Mutational analysis of a nanobody designed against a crenarchaeal protein

The target was a crenarchaeal protein from Thermoprotei, or possibly one domain of it.

Target sequence: MGGKHGKYAYVLRNDGWYVKVRVLKSREENDPARYIVVGPKRKDVPPTYPVLREDDVPEEVKKQLYTV

Starting nanobody sequence: EVQLVESGGGLVQAGGSLRLFCAASGFTLSRYHVAWLRQAPGKRREWVAYINFPDRTLYADSVRDRFTISRDNAKNTVSLQMNSLKPEDTAIYFCAADKLVWLDSLDDSSQYDHWGQGTQVTVSS

A model of the two together, with the target as the first chain:
């Protein structure tokens, strides 16, 4: 992964907004600390970024997605 | 218990067509980014087609306008329609899937958690 420890992705909220997160791949998929919400929210994203569904992130992260 | 299985490979004459299928068991493909990669003898593995949620597609330049990737969520499959096949398309074709795929690294095998065993496509002249 390009020699970087974290990479950016977007999480699609159920209301249709995309929220930018930094993904720390060394952490387990179910670990909320794997995802750092950075925002801002956007209506579209470049196709080069991975997109996760809101339901694919831990509940603690899901709550944070809605603070932006 | 979690598997991807490719099918549809075979021998075909140049100019012909094949359709490959990638079927998932033990998990739901609609929640995953899916790529087709191929490896010819003596060559490194290379991606050829990619589909993500919500169904955005990308193709390698070498197969653009000849290959079409599509998703069938009801059957839990992804398929690759390959038209106008050339001898240089001869390879083992793999499907691979992950929830997190970075498009600047589509060739990087380590980013995919789920792999099929591959299906051989041979295009004779």
């Amino acid at each position: 992964m390009g020699g970087k420890h974290g990479k950016y992705a977007y999480v699609l909220r159920n209301d249709g907004w995309y929220v930018k997160v930094r993904v720390l791949k060394s952490r387990e998929e179910n670990d909320p600390a794997r995802y750092i919400v950075v925002g801002p929210k956007r209506k579209d994203v470049p196709p080069t970024y991975p997109v996760l569904r809101e339901d694919d992130v831990p509940e603690e992260v899901k709550k944070q997605l809605y603070t932006v | 218990e979690v598997q991807l299985v490719e099918s549809g490979g075979g021998l075909v004459q140049a100019g012909g067509s094949l359709r490959l299928f990638c079927a998932a068991s033990g998990f739901t493909l609609s929640r995953y980014h899916v790529a087709w990669l191929r490896q010819a003898p003596g060559k490194r593995r290379e991606w050829v087609a990619y589909i993500n949620f919500p169904d955005r597609t990308l193709y390698a330049d070498s197969v653009r306008d000849r290959f079409t990737i599509s998703r069938d969520n009801a059957k839990n499959t992804v398929s690759l329609q390959m038209n106008s096949l050339k001898p240089e398309d001869t390879a083992i074709y793999f499907c691979a899937a992950d929830k997190l795929v970075w498009l600047d690294s589509l060739d990087d095998s380590s980013q995919y958690d789920h792999w099929g065993q591959g299906t051989q496509v041979t295009v004779s002249s």

All structures and binding outcomes described here were predicted by computation, and none came from an assay.

The first design carried Val101Ile in the nanobody's CDR3 and was predicted to be harmless, with no clear gain. Neither version could be placed reliably on the target, so no contacts explained the result. The starting nanobody remained the parent sequence, the best design so far and the basis for further mutation.

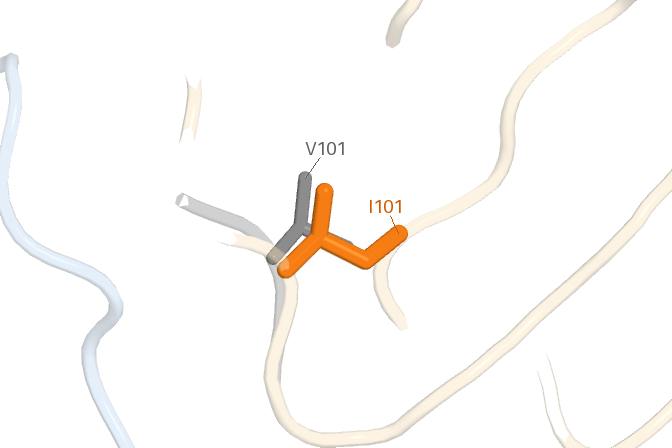
The Val101Ile site, with the old side chain in gray and the new one in orange; target residues, blue in these close-ups, are too distant to appear here. In every panel, a dashed line is a polar contact in that particular model; the text follows the consensus of the predictions, so the two can differ.

Lys99Tyr, also in CDR3, was predicted to be harmful and was discarded. It exchanged a flexible, positively charged side chain for a neutral aromatic one, but the binding geometry remained uncertain and offered no explanation.

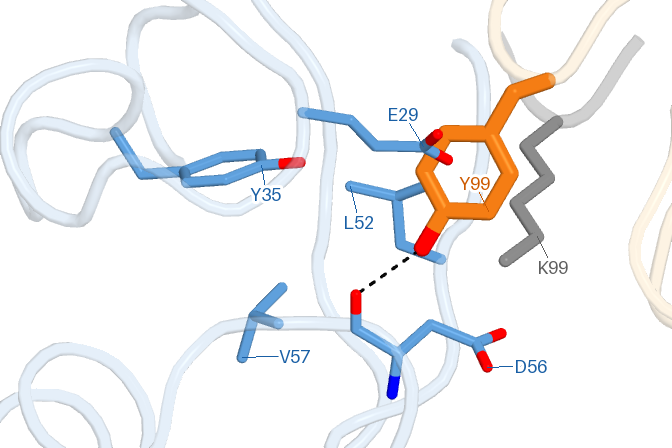
Lys99Tyr with target residues Glu29, Tyr35, Leu52, Asp56 and Val57.

In CDR2, Pro54Leu was predicted to be very helpful. The nanobody now adopted a well-defined position, with its Leu54 against target strand residues Leu12 and Tyr18. Leucine reaches farther than proline and frees the backbone from proline's ring, and either property may have let the loop settle on this hydrophobic patch. This design became the parent sequence.

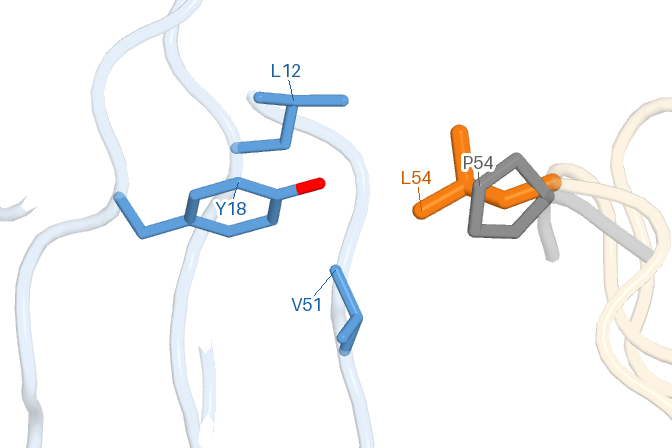
Pro54Leu with target residues Leu12, Tyr18 and Val51.

The CDR3 mutation Trp102Tyr was predicted to be very harmful and was not kept. Tryptophan had spread across target Lys7, Tyr8, Ala9, Val23, Lys25 and Pro50. Tyrosine lay against only Lys7 and Pro50, and its new hydrogen bond to the Lys7 backbone apparently did not repay the packing lost in this parent sequence.

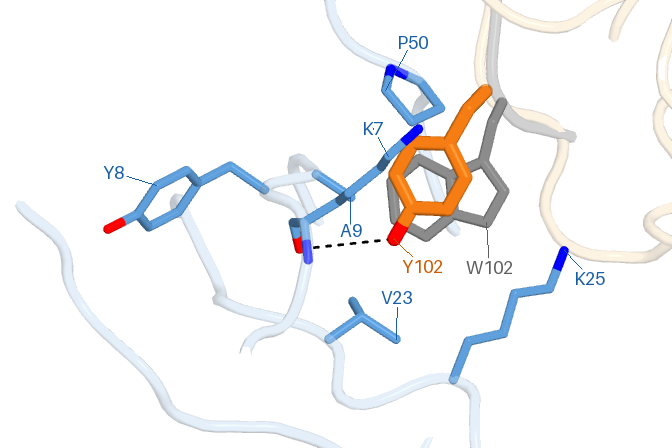
Trp102Tyr with target residues Lys7, Tyr8, Ala9, Val23, Lys25 and Pro50.

A design with Phe53Met in CDR2 was predicted to be severely harmful. The phenylalanine had rested along the target strand formed by Val51, Leu52 and Arg53, whereas the methionine design had no reliable placement. Methionine is also hydrophobic, so the site may depend on the flat, rigid shape of the ring.

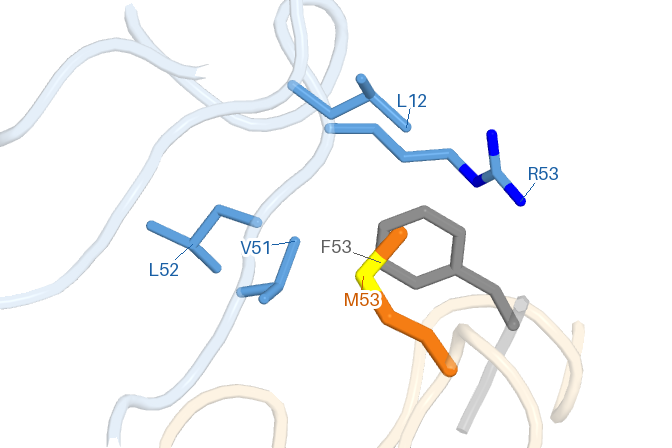
Phe53Met with target residues Leu12, Val51, Leu52 and Arg53.

For Trp102Arg, the predicted effect was very harmful. The broad aromatic contact of tryptophan gave way to an uncertain binding geometry. Arginine would have brought a positive charge near target Lys7 and Lys25 and probably made a poor partner for the nonpolar target residues Val23 and Pro50.

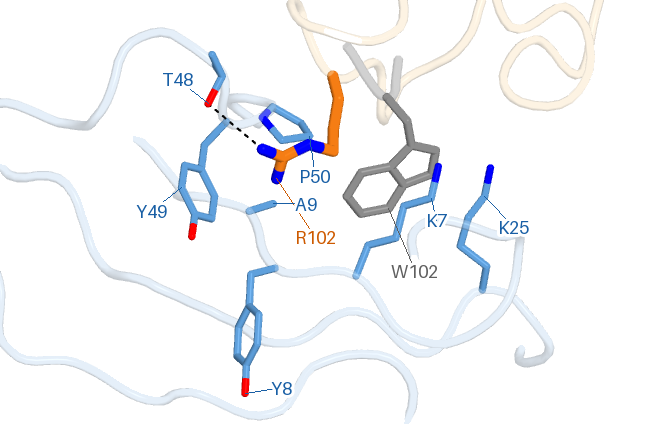
Trp102Arg with target residues including Lys7, Tyr8, Ala9, Lys25 and Pro50.

Arg31Tyr in CDR1 was predicted to be harmless but brought no advantage, so the parent sequence kept arginine. That arginine had leaned on target Arg53 despite their shared positive charge. Tyrosine preserved the contact without the charge, which suggested that the repulsion had cost little.

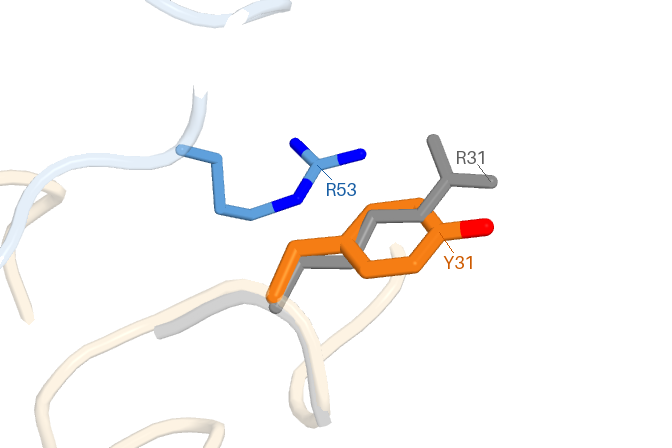
Arg31Tyr with target residue Arg53.

The next design, Asp104Trp in CDR3, was predicted to be highly harmful. Aspartate had formed a salt bridge with target Lys7, and with tryptophan the nanobody could no longer be positioned with confidence. The missing charge, the added bulk or both may have been responsible.

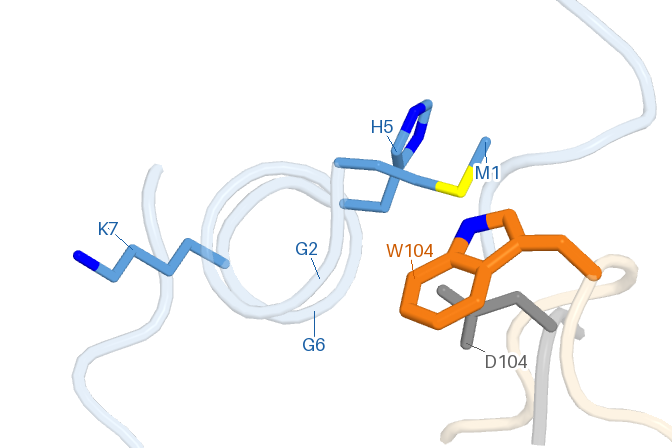
Asp104Trp with target residues Met1, Gly2, His5, Gly6 and Lys7.

A strongly harmful effect was predicted for Leu100Trp in CDR3. Leucine had fitted against the hydrophobic target residues Val23, Pro50 and Leu52, while tryptophan left the complex poorly defined. Its double ring was probably too large for that space.

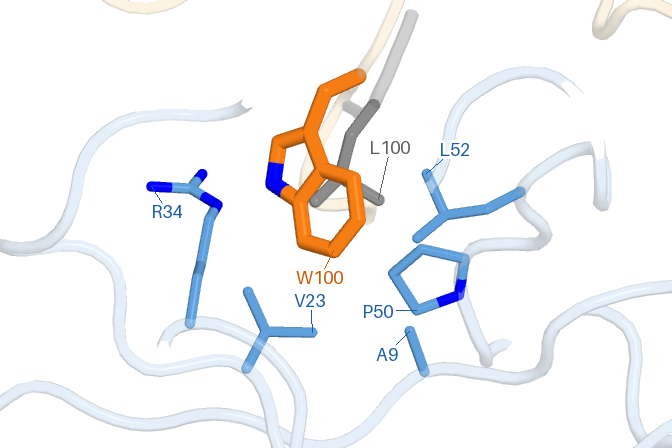
Leu100Trp with target residues Ala9, Val23, Arg34, Pro50 and Leu52.

Together, Lys99Thr and Asp104Gln were predicted to be very harmful. The neutral replacements removed the salt bridges from nanobody Lys99 to target Asp56 and from nanobody Asp104 to target Lys7, and no dependable binding mode remained. Loss of charge pairing was a plausible cause, although the share of each mutation could not be separated.

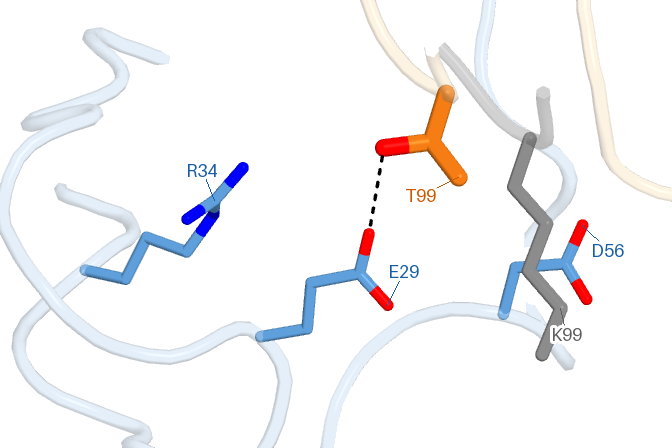
The Lys99Thr site with target residues Glu29, Arg34 and Asp56.

Asp104Tyr was predicted to be severely harmful. Like tryptophan at this position, tyrosine could not form the salt bridge to target Lys7 and left the nanobody's placement uncertain. The replacements tried here differed in size but all lacked a negative charge, pointing to charge as the relevant property.

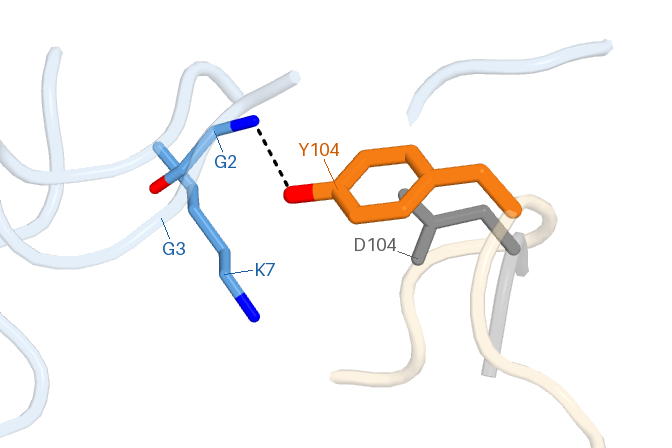
Asp104Tyr with target residues Gly2, Gly3 and Lys7.

The Leu100Phe design was predicted to be very harmful. Phenylalanine retained contact with target Pro50 and Leu52, gave up Val23, and reached Ala9 and Lys25, with a backbone hydrogen bond to the latter. Meanwhile, nanobody Trp102 lost its hold on target Tyr8 and Ala9. The larger side chain seemed to gain its contacts at a neighbor's expense.

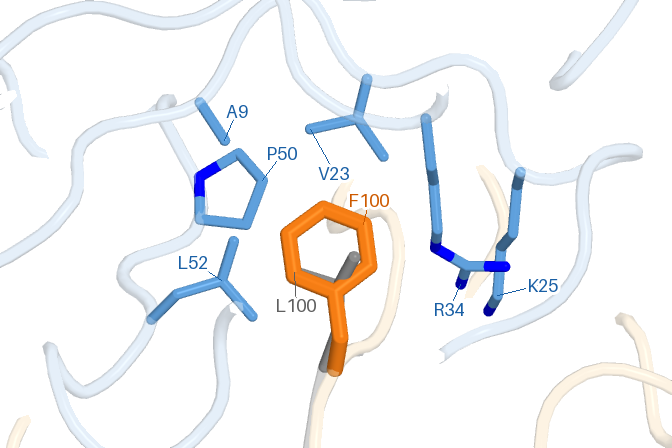
Leu100Phe with target residues Ala9, Val23, Lys25, Arg34, Pro50 and Leu52.

Combining Trp102Tyr with Ser110Gly in CDR3 was predicted to be highly harmful. Tyrosine touched target Lys7, Lys25 and Pro50 but lacked tryptophan's reach to Tyr8, Ala9 and Val23. Nanobody position 110 had no persistent target contact as either residue. Because Trp102Tyr alone had fared similarly, it was probably sufficient to explain the result.

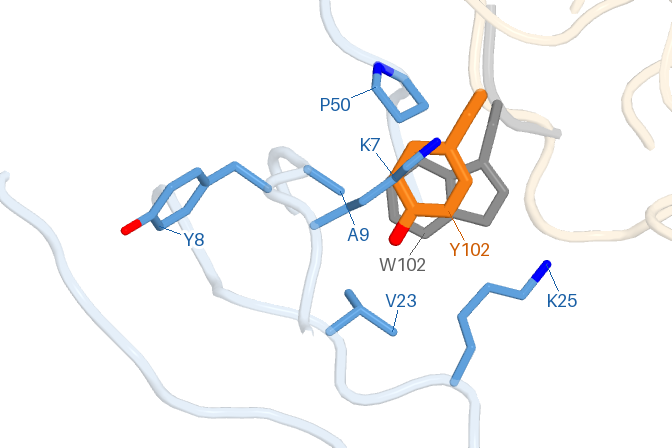
The Trp102Tyr site with target residues Lys7, Tyr8, Ala9, Val23, Lys25 and Pro50.

The CDR3 pair Leu103Pro and Ser105Gly was predicted to be helpful. Leucine had met only target Pro50, whereas proline lay along the target loop of Thr48, Tyr49 and Pro50. Serine had grazed target Lys7, and glycine made no lasting contact. Elsewhere, nanobody Phe53 reached target Leu12, and nanobody Arg56 gained a salt bridge to target Asp44 and a hydrogen bond to the backbone of target Val45. Nanobody Leu100 lost contact with target Pro50. Proline restricts the backbone and glycine permits unusual turns, so the pair may have reshaped CDR3 and reseated the nanobody. Neither mutation could be credited alone, and both entered the parent sequence.

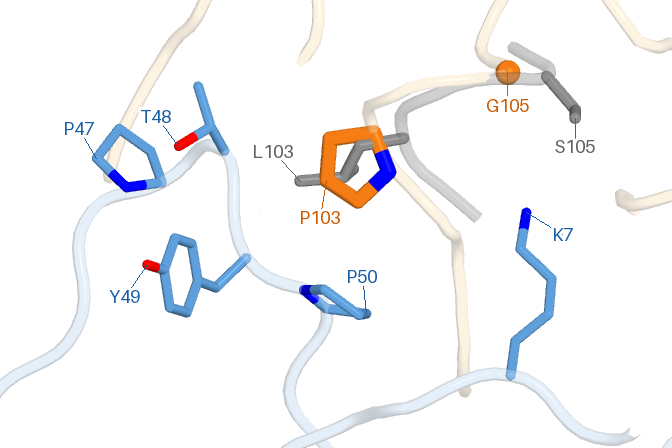
Leu103Pro and Ser105Gly with target residues Lys7, Pro47, Thr48, Tyr49 and Pro50.

In the new parent sequence, Phe53Gln was predicted to be very harmful. Glutamine stayed against target Val51, Leu52 and Arg53 and added hydrogen bonds with Val51 and Arg53, but it lost target Leu12. Nanobody Arg31 and Leu58 also parted from target Arg53 and Pro47, respectively, and nanobody Arg56 lost its hydrogen bond to target Val45. The new polar contacts, including one from the backbone of nanobody Leu100 to target Lys25, apparently could not replace the support of the aromatic ring.

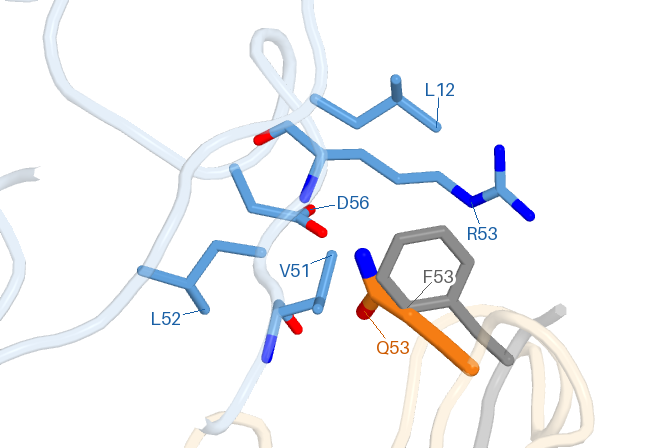
Phe53Gln with target residues Leu12, Val51, Leu52, Arg53 and Asp56.

Trp102Tyr, made this time in the loop containing Pro103 and Gly105, was predicted to be helpful. In this parent sequence, tryptophan contacted target Lys7, Val23, Lys25 and Pro50 but no longer Tyr8 or Ala9, so tyrosine gave up only Val23. That may explain why the earlier penalty disappeared, although the contacts did not show why tyrosine was preferred. The mutation was carried forward.

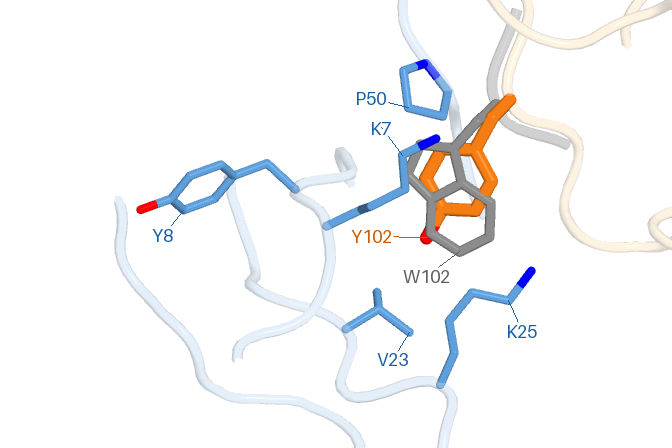
Trp102Tyr with target residues Lys7, Tyr8, Val23, Lys25 and Pro50.

A design pairing Lys99His with Val101Leu was predicted to be severely harmful. Lysine had formed a salt bridge with target Asp56 and valine had only brushed target Pro50, but the new design had no well-defined position. Histidine is shorter than lysine and mostly uncharged at neutral pH, making the lost bridge a likely factor, though a contribution from leucine could not be excluded.

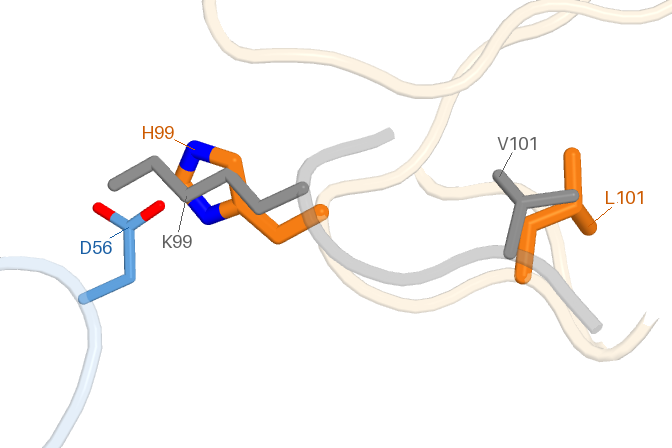
Lys99His and Val101Leu with target residue Asp56.

In CDR1, His33Leu was predicted to be very harmful. Histidine had rested on target Val51 and hydrogen bonded to its backbone, while leucine, whose side chain cannot form such a bond, made no stable contact. Nanobody Leu58 also lost target Pro47 and Thr48, and nanobody Pro103 lost target Tyr49. Added contacts at nanobody Leu100 and Tyr102 did not compensate, suggesting that histidine helped align the interface.

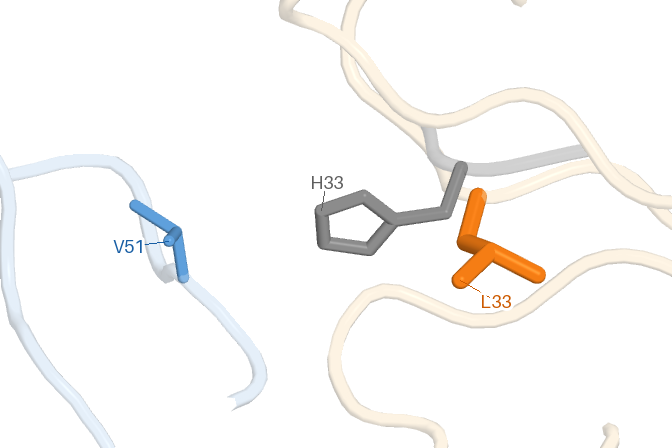
His33Leu with target residue Val51.

Leu58Val in CDR2 was predicted to be highly harmful and was rejected. Leucine had spanned target loop residues Pro47 and Thr48, but valine reached only Pro47. Both side chains are hydrophobic, so the shorter reach of valine was a plausible cause.

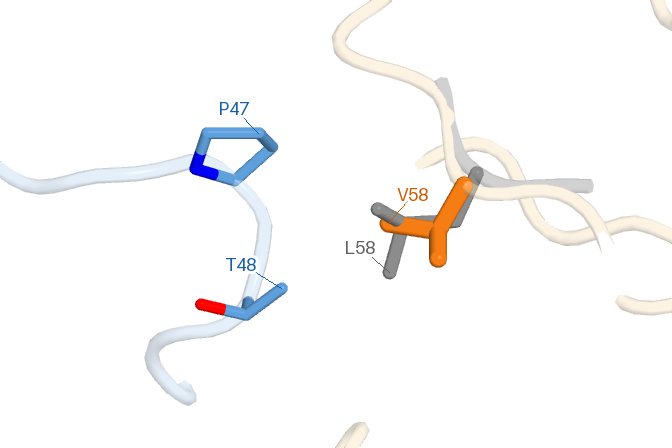
Leu58Val with target residues Pro47 and Thr48.

The best design overall carried Pro54Leu, Trp102Tyr, Leu103Pro and Ser105Gly. Together these were predicted to be very helpful relative to the starting nanobody, and the interface was modelled with confidence.

Final nanobody sequence: EVQLVESGGGLVQAGGSLRLFCAASGFTLSRYHVAWLRQAPGKRREWVAYINFLDRTLYADSVRDRFTISRDNAKNTVSLQMNSLKPEDTAIYFCAADKLVYPDGLDDSSQYDHWGQGTQVTVSS

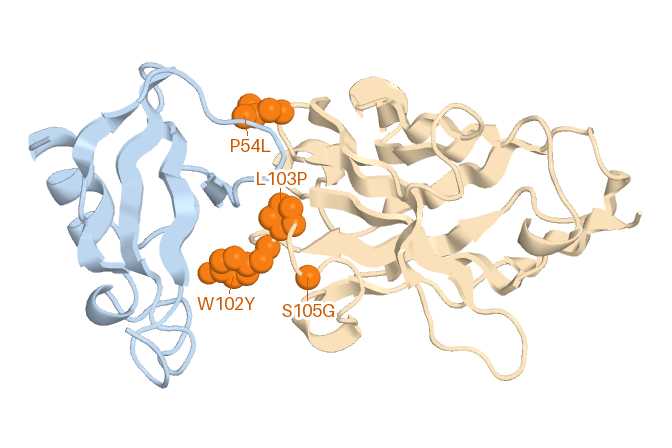
The whole final complex, with the target in pale blue, the nanobody in pale orange and side chains that differ from the start as orange spheres.

Against this target, the predictions favored closely fitted hydrophobic side chains. These were nanobody Leu54 on target Leu12 and Tyr18, nanobody Phe53 along target Val51 to Arg53, nanobody Leu58 on target Pro47 and Thr48, and nanobody Leu100 on target Val23 and Leu52. They also favored Pro103 and Gly105 together in CDR3, with the proline along target Thr48 to Pro50. Nanobody position 102 called for an aromatic ring, tryptophan before that loop change and tyrosine after it. Polar support came from nanobody His33 bonding to the target Val51 backbone, and from nanobody Arg56, Lys99 and Asp104 pairing with target Asp44, Asp56 and Lys7, respectively. In the nanobody, the predictions argued against removing the charges at positions 99 and 104, placing an aromatic ring at 100 or arginine at 102, shortening Leu58, and giving up the ring of Phe53 or the hydrogen bond of His33.